# Redesigning a minibinder for an AMMECR1 domain protein

The target was an AMMECR1 domain-containing protein from Actinomycetota.

Target sequence: MTAPAEEPSGPADYALSCVAACVTGEPAPRPPADLSCAPPAGCFVTLKKRGDLRGCIGTLEPCEASLGAEIARNARSSALRDPRFAPVARDELAALTCSVDVLGPSEPCALSDLDPAVYGVIVEAGARRGVLLPALAGVQTVSDQVDIARQKAGIPPGGSYELRRFRVIRYRQGDRLEAEGKQAHGAGVDG

Starting binder: MDIYYERNGRYYIVIIEDPRASRRARRRARRLARRYLRAARRDGLDVAFIFTLENDVIHIEYIA

The predicted pose of the binder on its target:
């Protein structure tokens, strides 16, 4: 008799297990039950290697029927399809750390409604959309946050655009999915 | 089909095609990617989008 395999316990731990699976050519592991039953949400999977960004891909609207499936999708994209980096290699796996930002609903807003420590921003003009997560190191002002998101959307300086804001719950390795009604974690700057 | 714009201007539009995607959906996704590429080059902007074509639906993934 073999012992059952350990299951990952939360969003970031599950995301890392998905990265390991896709890098080694294995199917994504089944999500823990709470992630499988959690309602769909957009999310971003951030991979770091020795503290440096290694990949960060996500969705603003969910593409999958559950949060667990969305995490698996975005973990794979962050590991293999971030065009800023080569695909993650097997020998990098032990050096990776992961966080997962689960997005709350977005809402239209004015500039005065933004706070880079608290809200992510979506900048949009027609089909062009750009996003910046909250609480990012080196993004201190609303002006910087909006300008970076505008550039990601491909909107020129002086172009017209609209703003939306959203909150995240940021899960680090070891964090479990929060129960409904619990306070959101602060999206702190951890470097 | 993958579309990459090299580091001068450093923007990319990536299309990941499900082998089951219809020809119409593939043509639509490629037209969208080319439009974004031309606009980004014209404006000298760094942009990056991932378009995933699954079950004839175009999904957008964002690079943060």
């Amino acid at each position: 008799m073999t012992a059952p395999a350990e299951e990952p316990s939360g969003p970031a731990d599950y995301a890392l297990s998905c990265v390991a699976a896709c890098v080694t050519g294995e199917p994504a592991p089944r999500p823990p039950a709470d992630l499988s039953c959690a309602p769909p949400a957009g999310c971003f999977v951030t991979l770091k290697k020795r503290g440096d960004l290694r990949g960060c891909i996500g969705t603003l609207e969910p593409c999958e029927a559950s949060l667990g499936a969305e995490i698996a999708r975005n973990a794979r994209s962050s590991a293999l399809r971030d065009p800023r980096f080569a695909p993650v290699a097997r020998d990098e796996l032990a050096a990776l750390t992961c966080s997962v930002d689960v997005l709350g609903p977005s809402e239209p807003c004015a500039l005065s409604d933004l706070d880079p420590a608290v809200y992510g921003v979506i900048v949009e003009a027609g089909a062009r959309r750009g996003v910046l997560l909250p609480a990012l190191a080196g993004v201190q002002t609303v002006s910087d946050q909006v300008d970076i998101a505008r550039q990601k959307a491909g909107i020129p300086p002086g172009g017209s655009y609209e703003l939306r804001r959203f909150r995240v719950i940021r899960y680090r390795q070891g964090d479990r999915l929060e129960a409904e009604g619990k306070q959101a974690h602060g999206a702190g700057v951890d470097g | 089909m993958d579309i990459y714009y090299e580091r001068n201007g450093r923007y990319y539009i990536v299309i990941i095609e499900d082998p089951r995607a219809s020809r119409r959906a593939r043509r639509r996704a490629r037209r969208l990617a080319r439009r974004y590429l031309r606009a980004a080059r014209r404006d000298g902007l760094d942009v990056a989008f991932i378009f995933t074509l699954e079950n004839d639906v175009i999904h957008i993934e964002y690079i943060a």

Every structure and binding outcome here was computed, and none was measured.

## 1. Phe49→Tyr/His59→Leu

These swaps changed the third and fourth strands of the starting binder, which served as the reference and could not be placed reliably on the target. For this variant, the interface was predicted to bind worse. It had no dependable placement either, so contacts could not explain the drop.

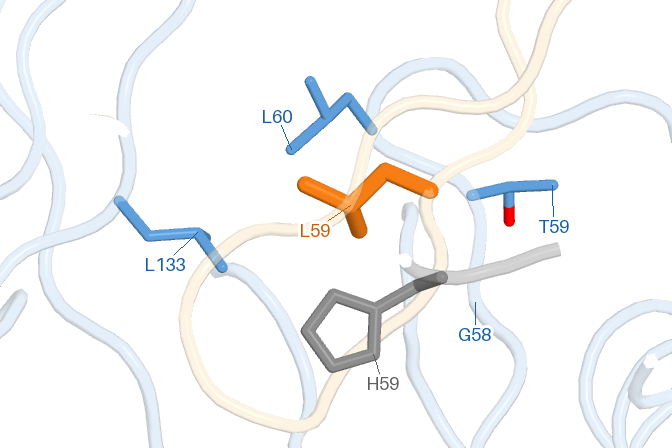
His59→Leu near target Gly58, Thr59, Leu60 and Leu133, with the old binder laid onto the new pose (old side chain gray, new one orange, target residues blue). Here and below, any dashes link polar atoms that lie close in one sampled model; the text goes by what most predictions agree on, which may be fewer bonds.

## 2. Tyr4→Phe/Tyr36→Phe

Binder Tyr4 in the first strand and Tyr36 in the helix, neither with reliable contacts, each lost a hydroxyl. The model expected binding to hold about level. Phe36 lay against target Arg128, while Phe4 found no lasting partner. The reference stayed.

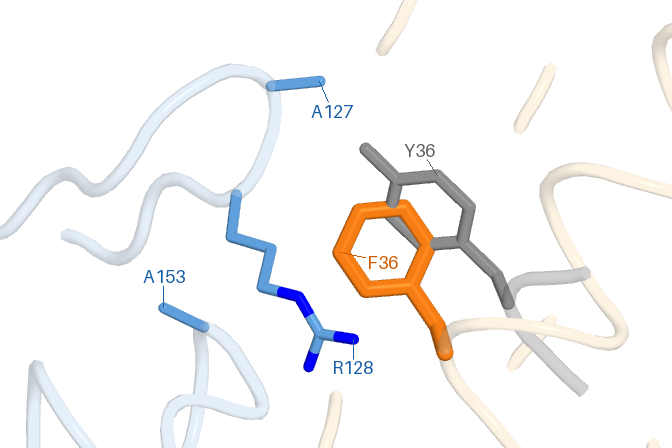
Tyr36→Phe beside target Ala127, Arg128 and Ala153.

## 3. Arg35→Glu/Val47→Ile/Glu61→Ser

This variant altered the binder's helix, third strand and fourth strand, where the old contacts were likewise unknown. The swaps strengthened predicted binding, and the variant became the reference.

The binder now had a defined position. Ile47 rested on target Gly154, Ser61 grazed target Ile57, Gly58 and Thr59, and Glu35 made no consistent contact. A larger hydrophobe at 47 or a smaller, uncharged residue at 61 may have improved the fit, but no swap was tested alone.

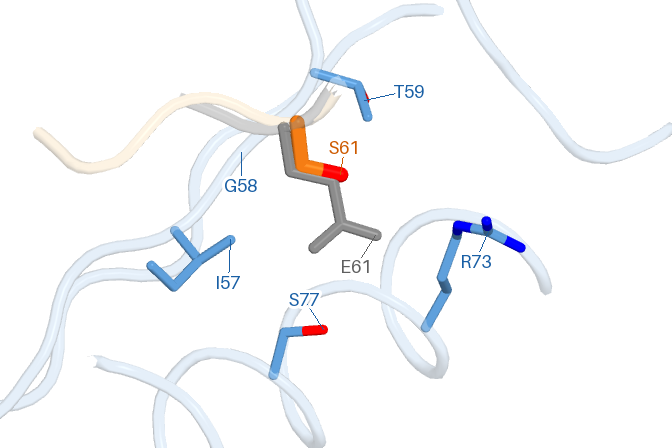
Glu61→Ser with target Ile57, Gly58, Thr59, Arg73 and Ser77.

## 4. Ile50→Ala

Ile50, in the binder's third strand, sat against target Ile57. According to the prediction, the alanine variant bound worse than the reference. It lost its clear placement and was dropped. A methyl group was probably too short to maintain that hydrophobic contact.

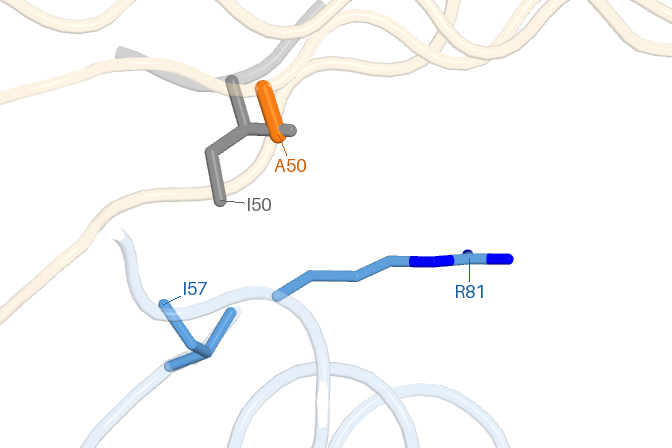
Ile50→Ala near target Ile57 and Arg81.

## 5. Tyr62→Met

In the binder's fourth strand, Tyr62 touched target Phe44, Leu60, Arg129 and Val131 and shared a backbone hydrogen bond with Gly58. Given methionine there, the variant was expected to fall short of the reference in binding. Its docking became uncertain, suggesting that a flexible chain could not replace the broad ring on this largely hydrophobic patch.

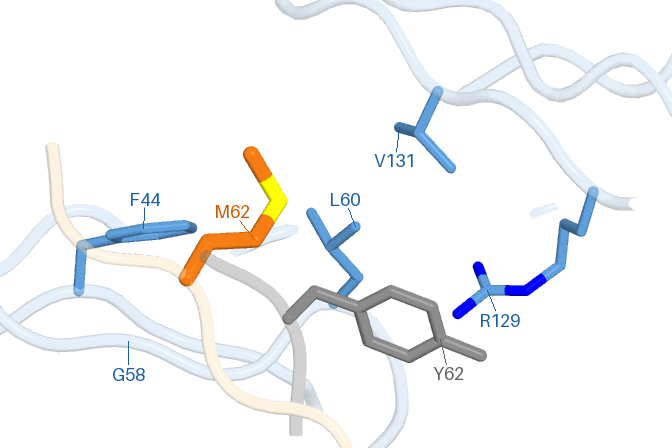
Tyr62→Met among target Phe44, Gly58, Leu60, Arg129 and Val131.

## 6. Ile50→Glu/Ile63→Tyr

Both binder isoleucines contacted target Ile57, and Ile63, in the fourth strand, also met Pro83 and Arg84. Once the swaps were introduced, the modelled interaction weakened, and no trustworthy arrangement remained. Either a charge beside target Ile57 or an oversized ring could have been responsible.

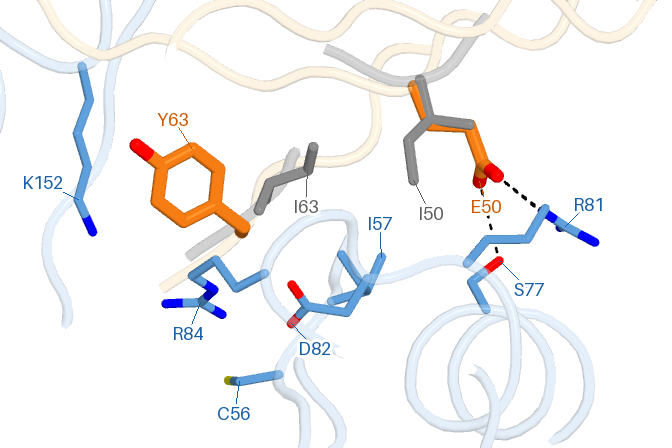
Ile50→Glu/Ile63→Tyr near target Cys56, Ile57, Arg81 and Arg84.

## 7. Ile16→Glu/Tyr36→Gln/His59→Val

Binder Ile16, in the second strand, leaned on target Arg81, while Tyr36 brushed target Ala127 and His59 met target Cys63. For this variant, the interface was predicted to bind worse. The binder could not be positioned with confidence, leaving each swap's share unclear. Variant 3 remained the reference.

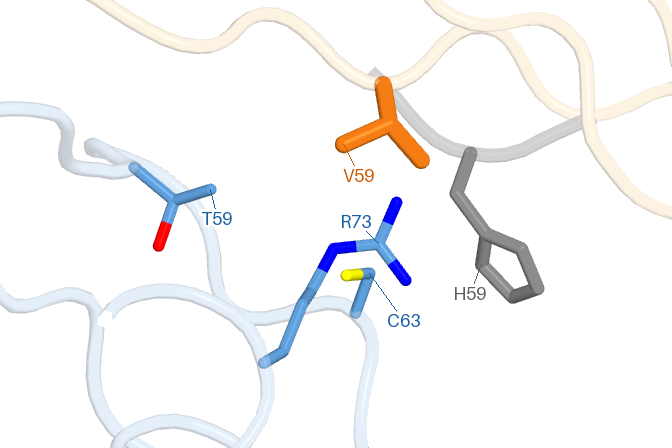
His59→Val with target Thr59, Cys63 and Arg73.

## 8. Tyr4→Val/Tyr5→Glu/Ile63→Val

The binder's first-strand Tyr4 and Tyr5 had no regular target partners, whereas Ile63 touched target Ile57, Pro83 and Arg84. The model expected binding to stay about the same.

Val63 kept those partners, suggesting that a smaller branched hydrophobe sufficed, and positions 4 and 5 stayed uninvolved. Binder Asp43 reached target Pro156 and binder Ile50 reached target Arg81, without net benefit. The swaps were not kept.

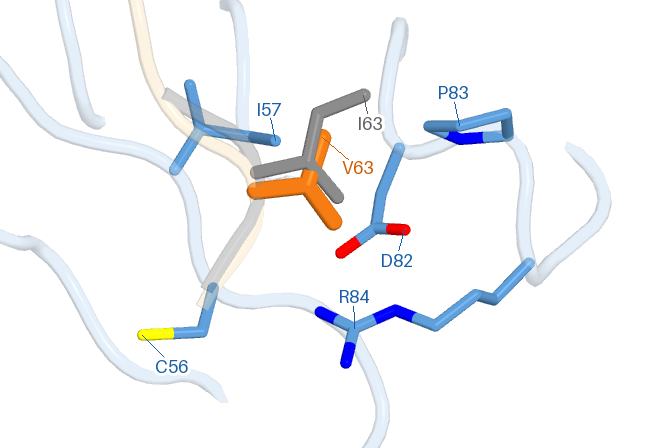
Ile63→Val beside target Cys56, Ile57, Asp82, Pro83 and Arg84.

## 9. Ala64→Gln

The binder's terminal Ala64 touched target Phe44 and Cys56, and its backbone hydrogen-bonded to Cys56 and Arg84. Glutamine here strengthened predicted binding and was carried forward.

Gln64 kept all but the Arg84 bond, reached target Leu132 and Leu133, and hydrogen-bonded to the backbone of Val131 and Leu133. Elsewhere, binder Asp46 gained a backbone bond with target Lys152, and binder Phe49 and Ile50 met target Ala153 and Arg81, respectively. The longer side chain probably filled space that alanine had left empty.

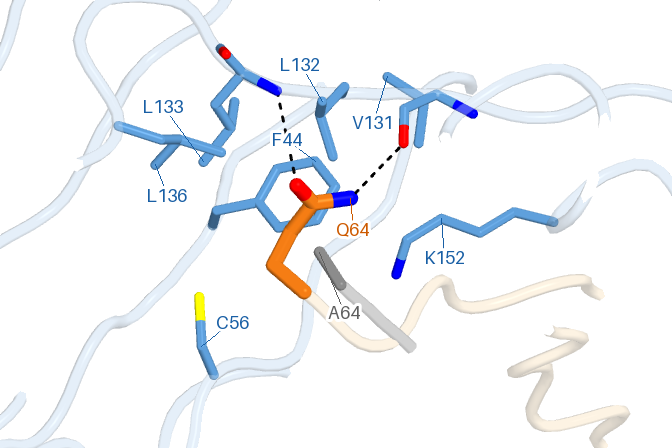
Ala64→Gln among target Phe44, Cys56, Val131, Leu132 and Leu133.

## 10. Phe49→Leu

Binder Phe49 pressed against target Arg129, Lys152 and Ala153. According to the prediction, the leucine variant bound better than the reference, which it replaced.

Leu49 only skimmed Arg129 and Lys152, and binder Ile50 lost target Arg81, so the contacts did not explain the gain. Perhaps a ring was too bulky here, which would also fit the tyrosine in variant 1, although that came with another swap.

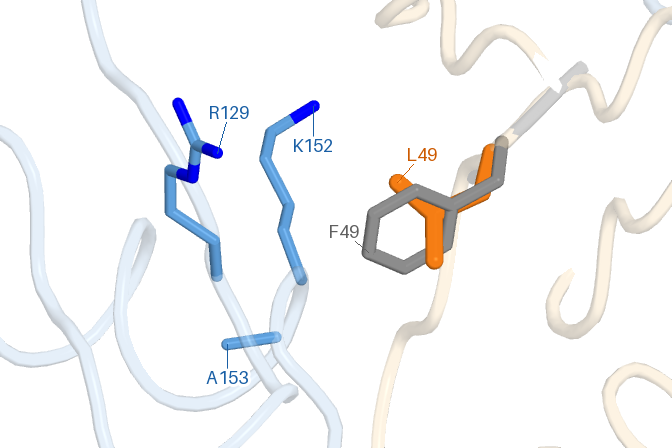
Phe49→Leu near target Arg129, Lys152 and Ala153.

## 11. Val14→Gln/Ala39→Phe

Val14, in the binder's second strand, rested on target Pro83, and Ala39, in its helix, lightly touched target Arg128 and Gly154. Given both swaps, the variant was expected to surpass the reference in binding, and it took over that role.

Phe39 lay against target Pro156, while Gln14 grazed target Arg81. Target Arg129 gained a hydrogen bond from binder Tyr36 to its backbone and renewed contact with binder Tyr62. Binder Tyr12, Asp43 and Asp46 lost their respective links to target Arg84, Pro156 and Lys152. Aromatic rings stack well on proline, a plausible source of the gain, but the swaps were not separated.

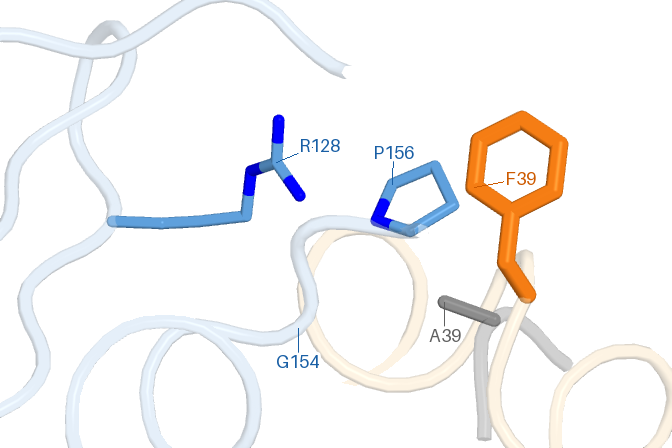
Ala39→Phe with target Arg128, Gly154 and Pro156.

## 12. Gln64→Ile

Binder Gln64 sat among target Phe44, Cys56, Leu132 and Leu133, its side chain hydrogen-bonded to the target backbone. Once isoleucine was introduced, the modelled interaction persisted essentially unaltered.

Ile64 lacked those side-chain bonds but touched target Phe44, Val131, Leu132 and Leu133, and its backbone bonded to Cys56 and Arg84. Filling this site apparently mattered more than polarity, with hydrophobic contact perhaps offsetting the lost bonds. Glutamine stayed.

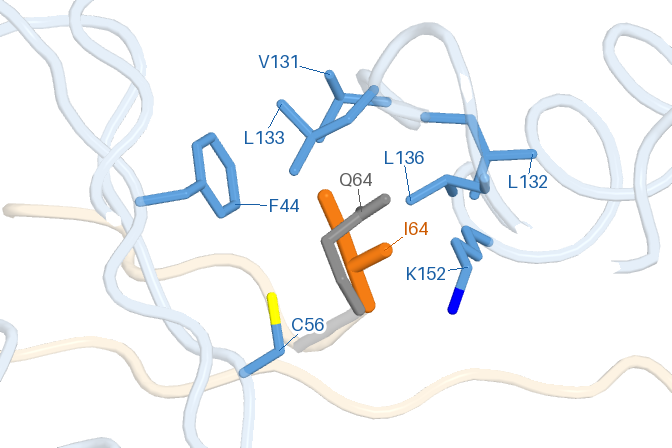
Gln64→Ile among target Phe44, Cys56, Val131, Leu132 and Leu133.

## 13. Leu32→Trp

Leu32, in the binder's helix, made only glancing contact with target Ala127. Tryptophan here greatly weakened predicted binding. Trp32 had no persistent target contact, but losing so light a touch hardly explained the drop. The large ring may have disturbed how the helix sat against the binder's own strands.

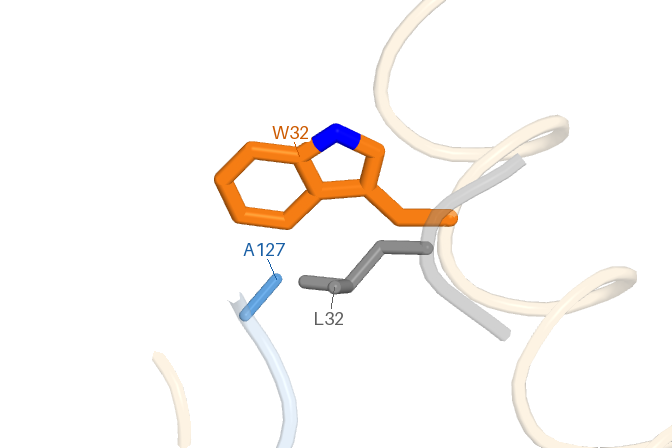
Leu32→Trp near target Ala127.

## 14. Ile3→Arg

Ile3, in the binder's first strand, had no stable contact with the target. According to the prediction, the arginine variant bound about as well as the reference. Arg3 also stayed out of the interface, probably why the charge mattered little. It was not kept.

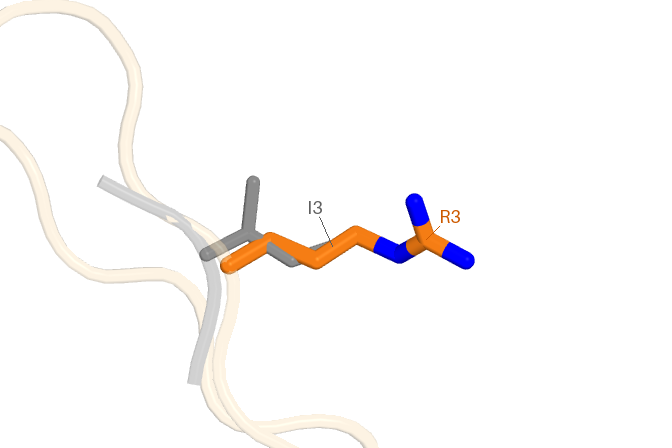
Ile3→Arg, with no target residue close enough to draw.

## 15. Tyr36→Leu/Gln64→Ile

Binder Tyr36 lay against target Arg128 and Ala153 and hydrogen-bonded to the Arg129 backbone, while binder Gln64 filled the site by target Phe44 and Leu133. Given these swaps, the variant was expected to fall far short of the reference in binding.

No reliable docking survived. Since Gln64→Ile alone had been tolerated, Tyr36→Leu was the likely cause, removing both ring and hydroxyl. Phenylalanine's apparent neutrality in variant 2 said little about the hydroxyl, because that reference had no settled interface to lose.

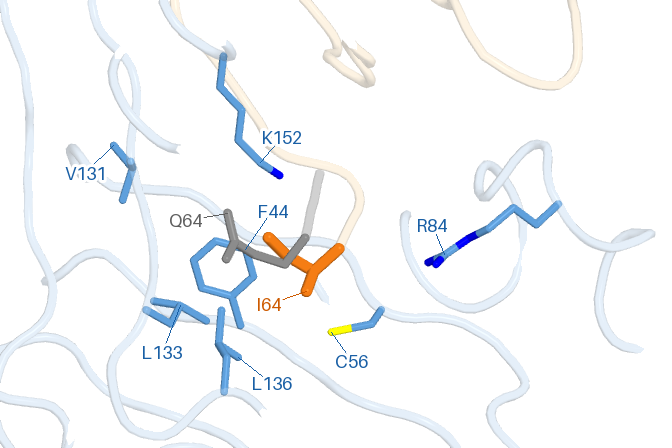
Gln64→Ile near target Phe44, Cys56, Arg84, Val131 and Leu133.

## 16. His59→Arg

His59, in the binder's fourth strand, touched target Cys63. Once arginine was introduced, the modelled interaction weakened sharply. Arg59 still touched Cys63, so the contacts left the loss unexplained. Variants with leucine or valine here had also fared worse, though alongside other swaps, hinting that histidine's compact, polar ring suited the spot.

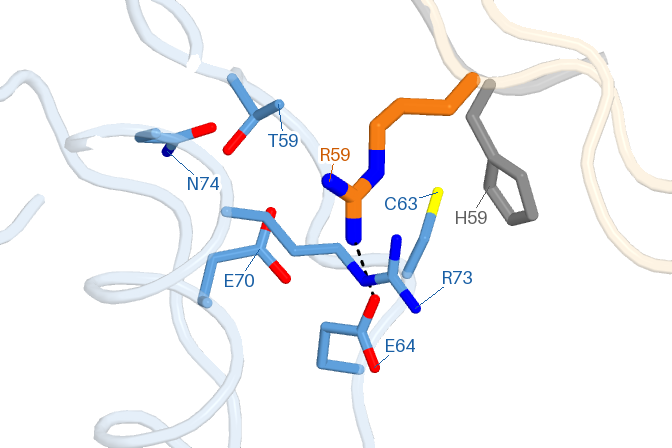
His59→Arg with target Thr59, Cys63, Glu64, Glu70, Arg73 and Asn74.

## The best design

Variant 11 was the best overall, with far better predicted binding than the start and a confidently modelled interface. It carried Val14→Gln/Arg35→Glu/Ala39→Phe/Val47→Ile/Phe49→Leu/Glu61→Ser/Ala64→Gln.

Final binder: MDIYYERNGRYYIQIIEDPRASRRARRRARRLAREYLRFARRDGLDIALIFTLENDVIHISYIQ

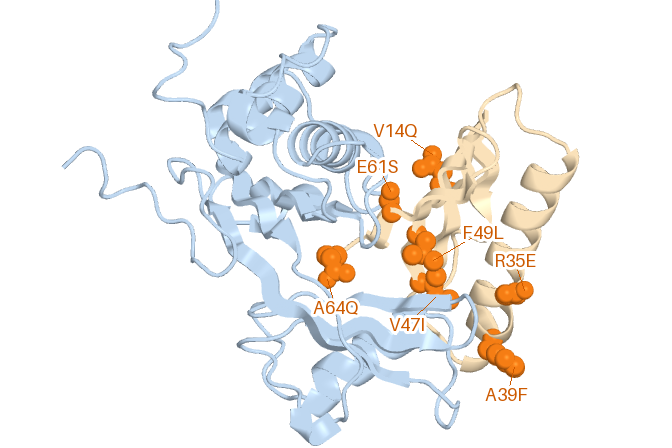
The final complex, with the target pale blue, the binder pale orange and side chains that differ from the start as orange spheres.

## What this target wants

The predictions favored a binder whose last residues made backbone bonds with target Cys56 and Gly58. That stretch did best with an aromatic Tyr62, a branched hydrophobe at 63, and glutamine or isoleucine at 64 reaching target Leu132 and Leu133. Binder Ile50 against target Ile57 and binder His59 against target Cys63 were also preferred.

A second patch paired binder Tyr36 with target Arg128, Arg129 and Ala153, and set the binder's hydrophobic Phe39, Leu45 and Ile47 on the target loop around Gly154 and Pro156. Binder Asp2 and Glu54 formed salt bridges with target Arg81 and Arg73, respectively, though neither was tested.

On the binder, the predictions favored leucine over phenylalanine at 49 and disfavored alanine at 50 and methionine at 62. The largest predicted losses came with tryptophan at 32, arginine at 59 and, in a paired swap, leucine at 36.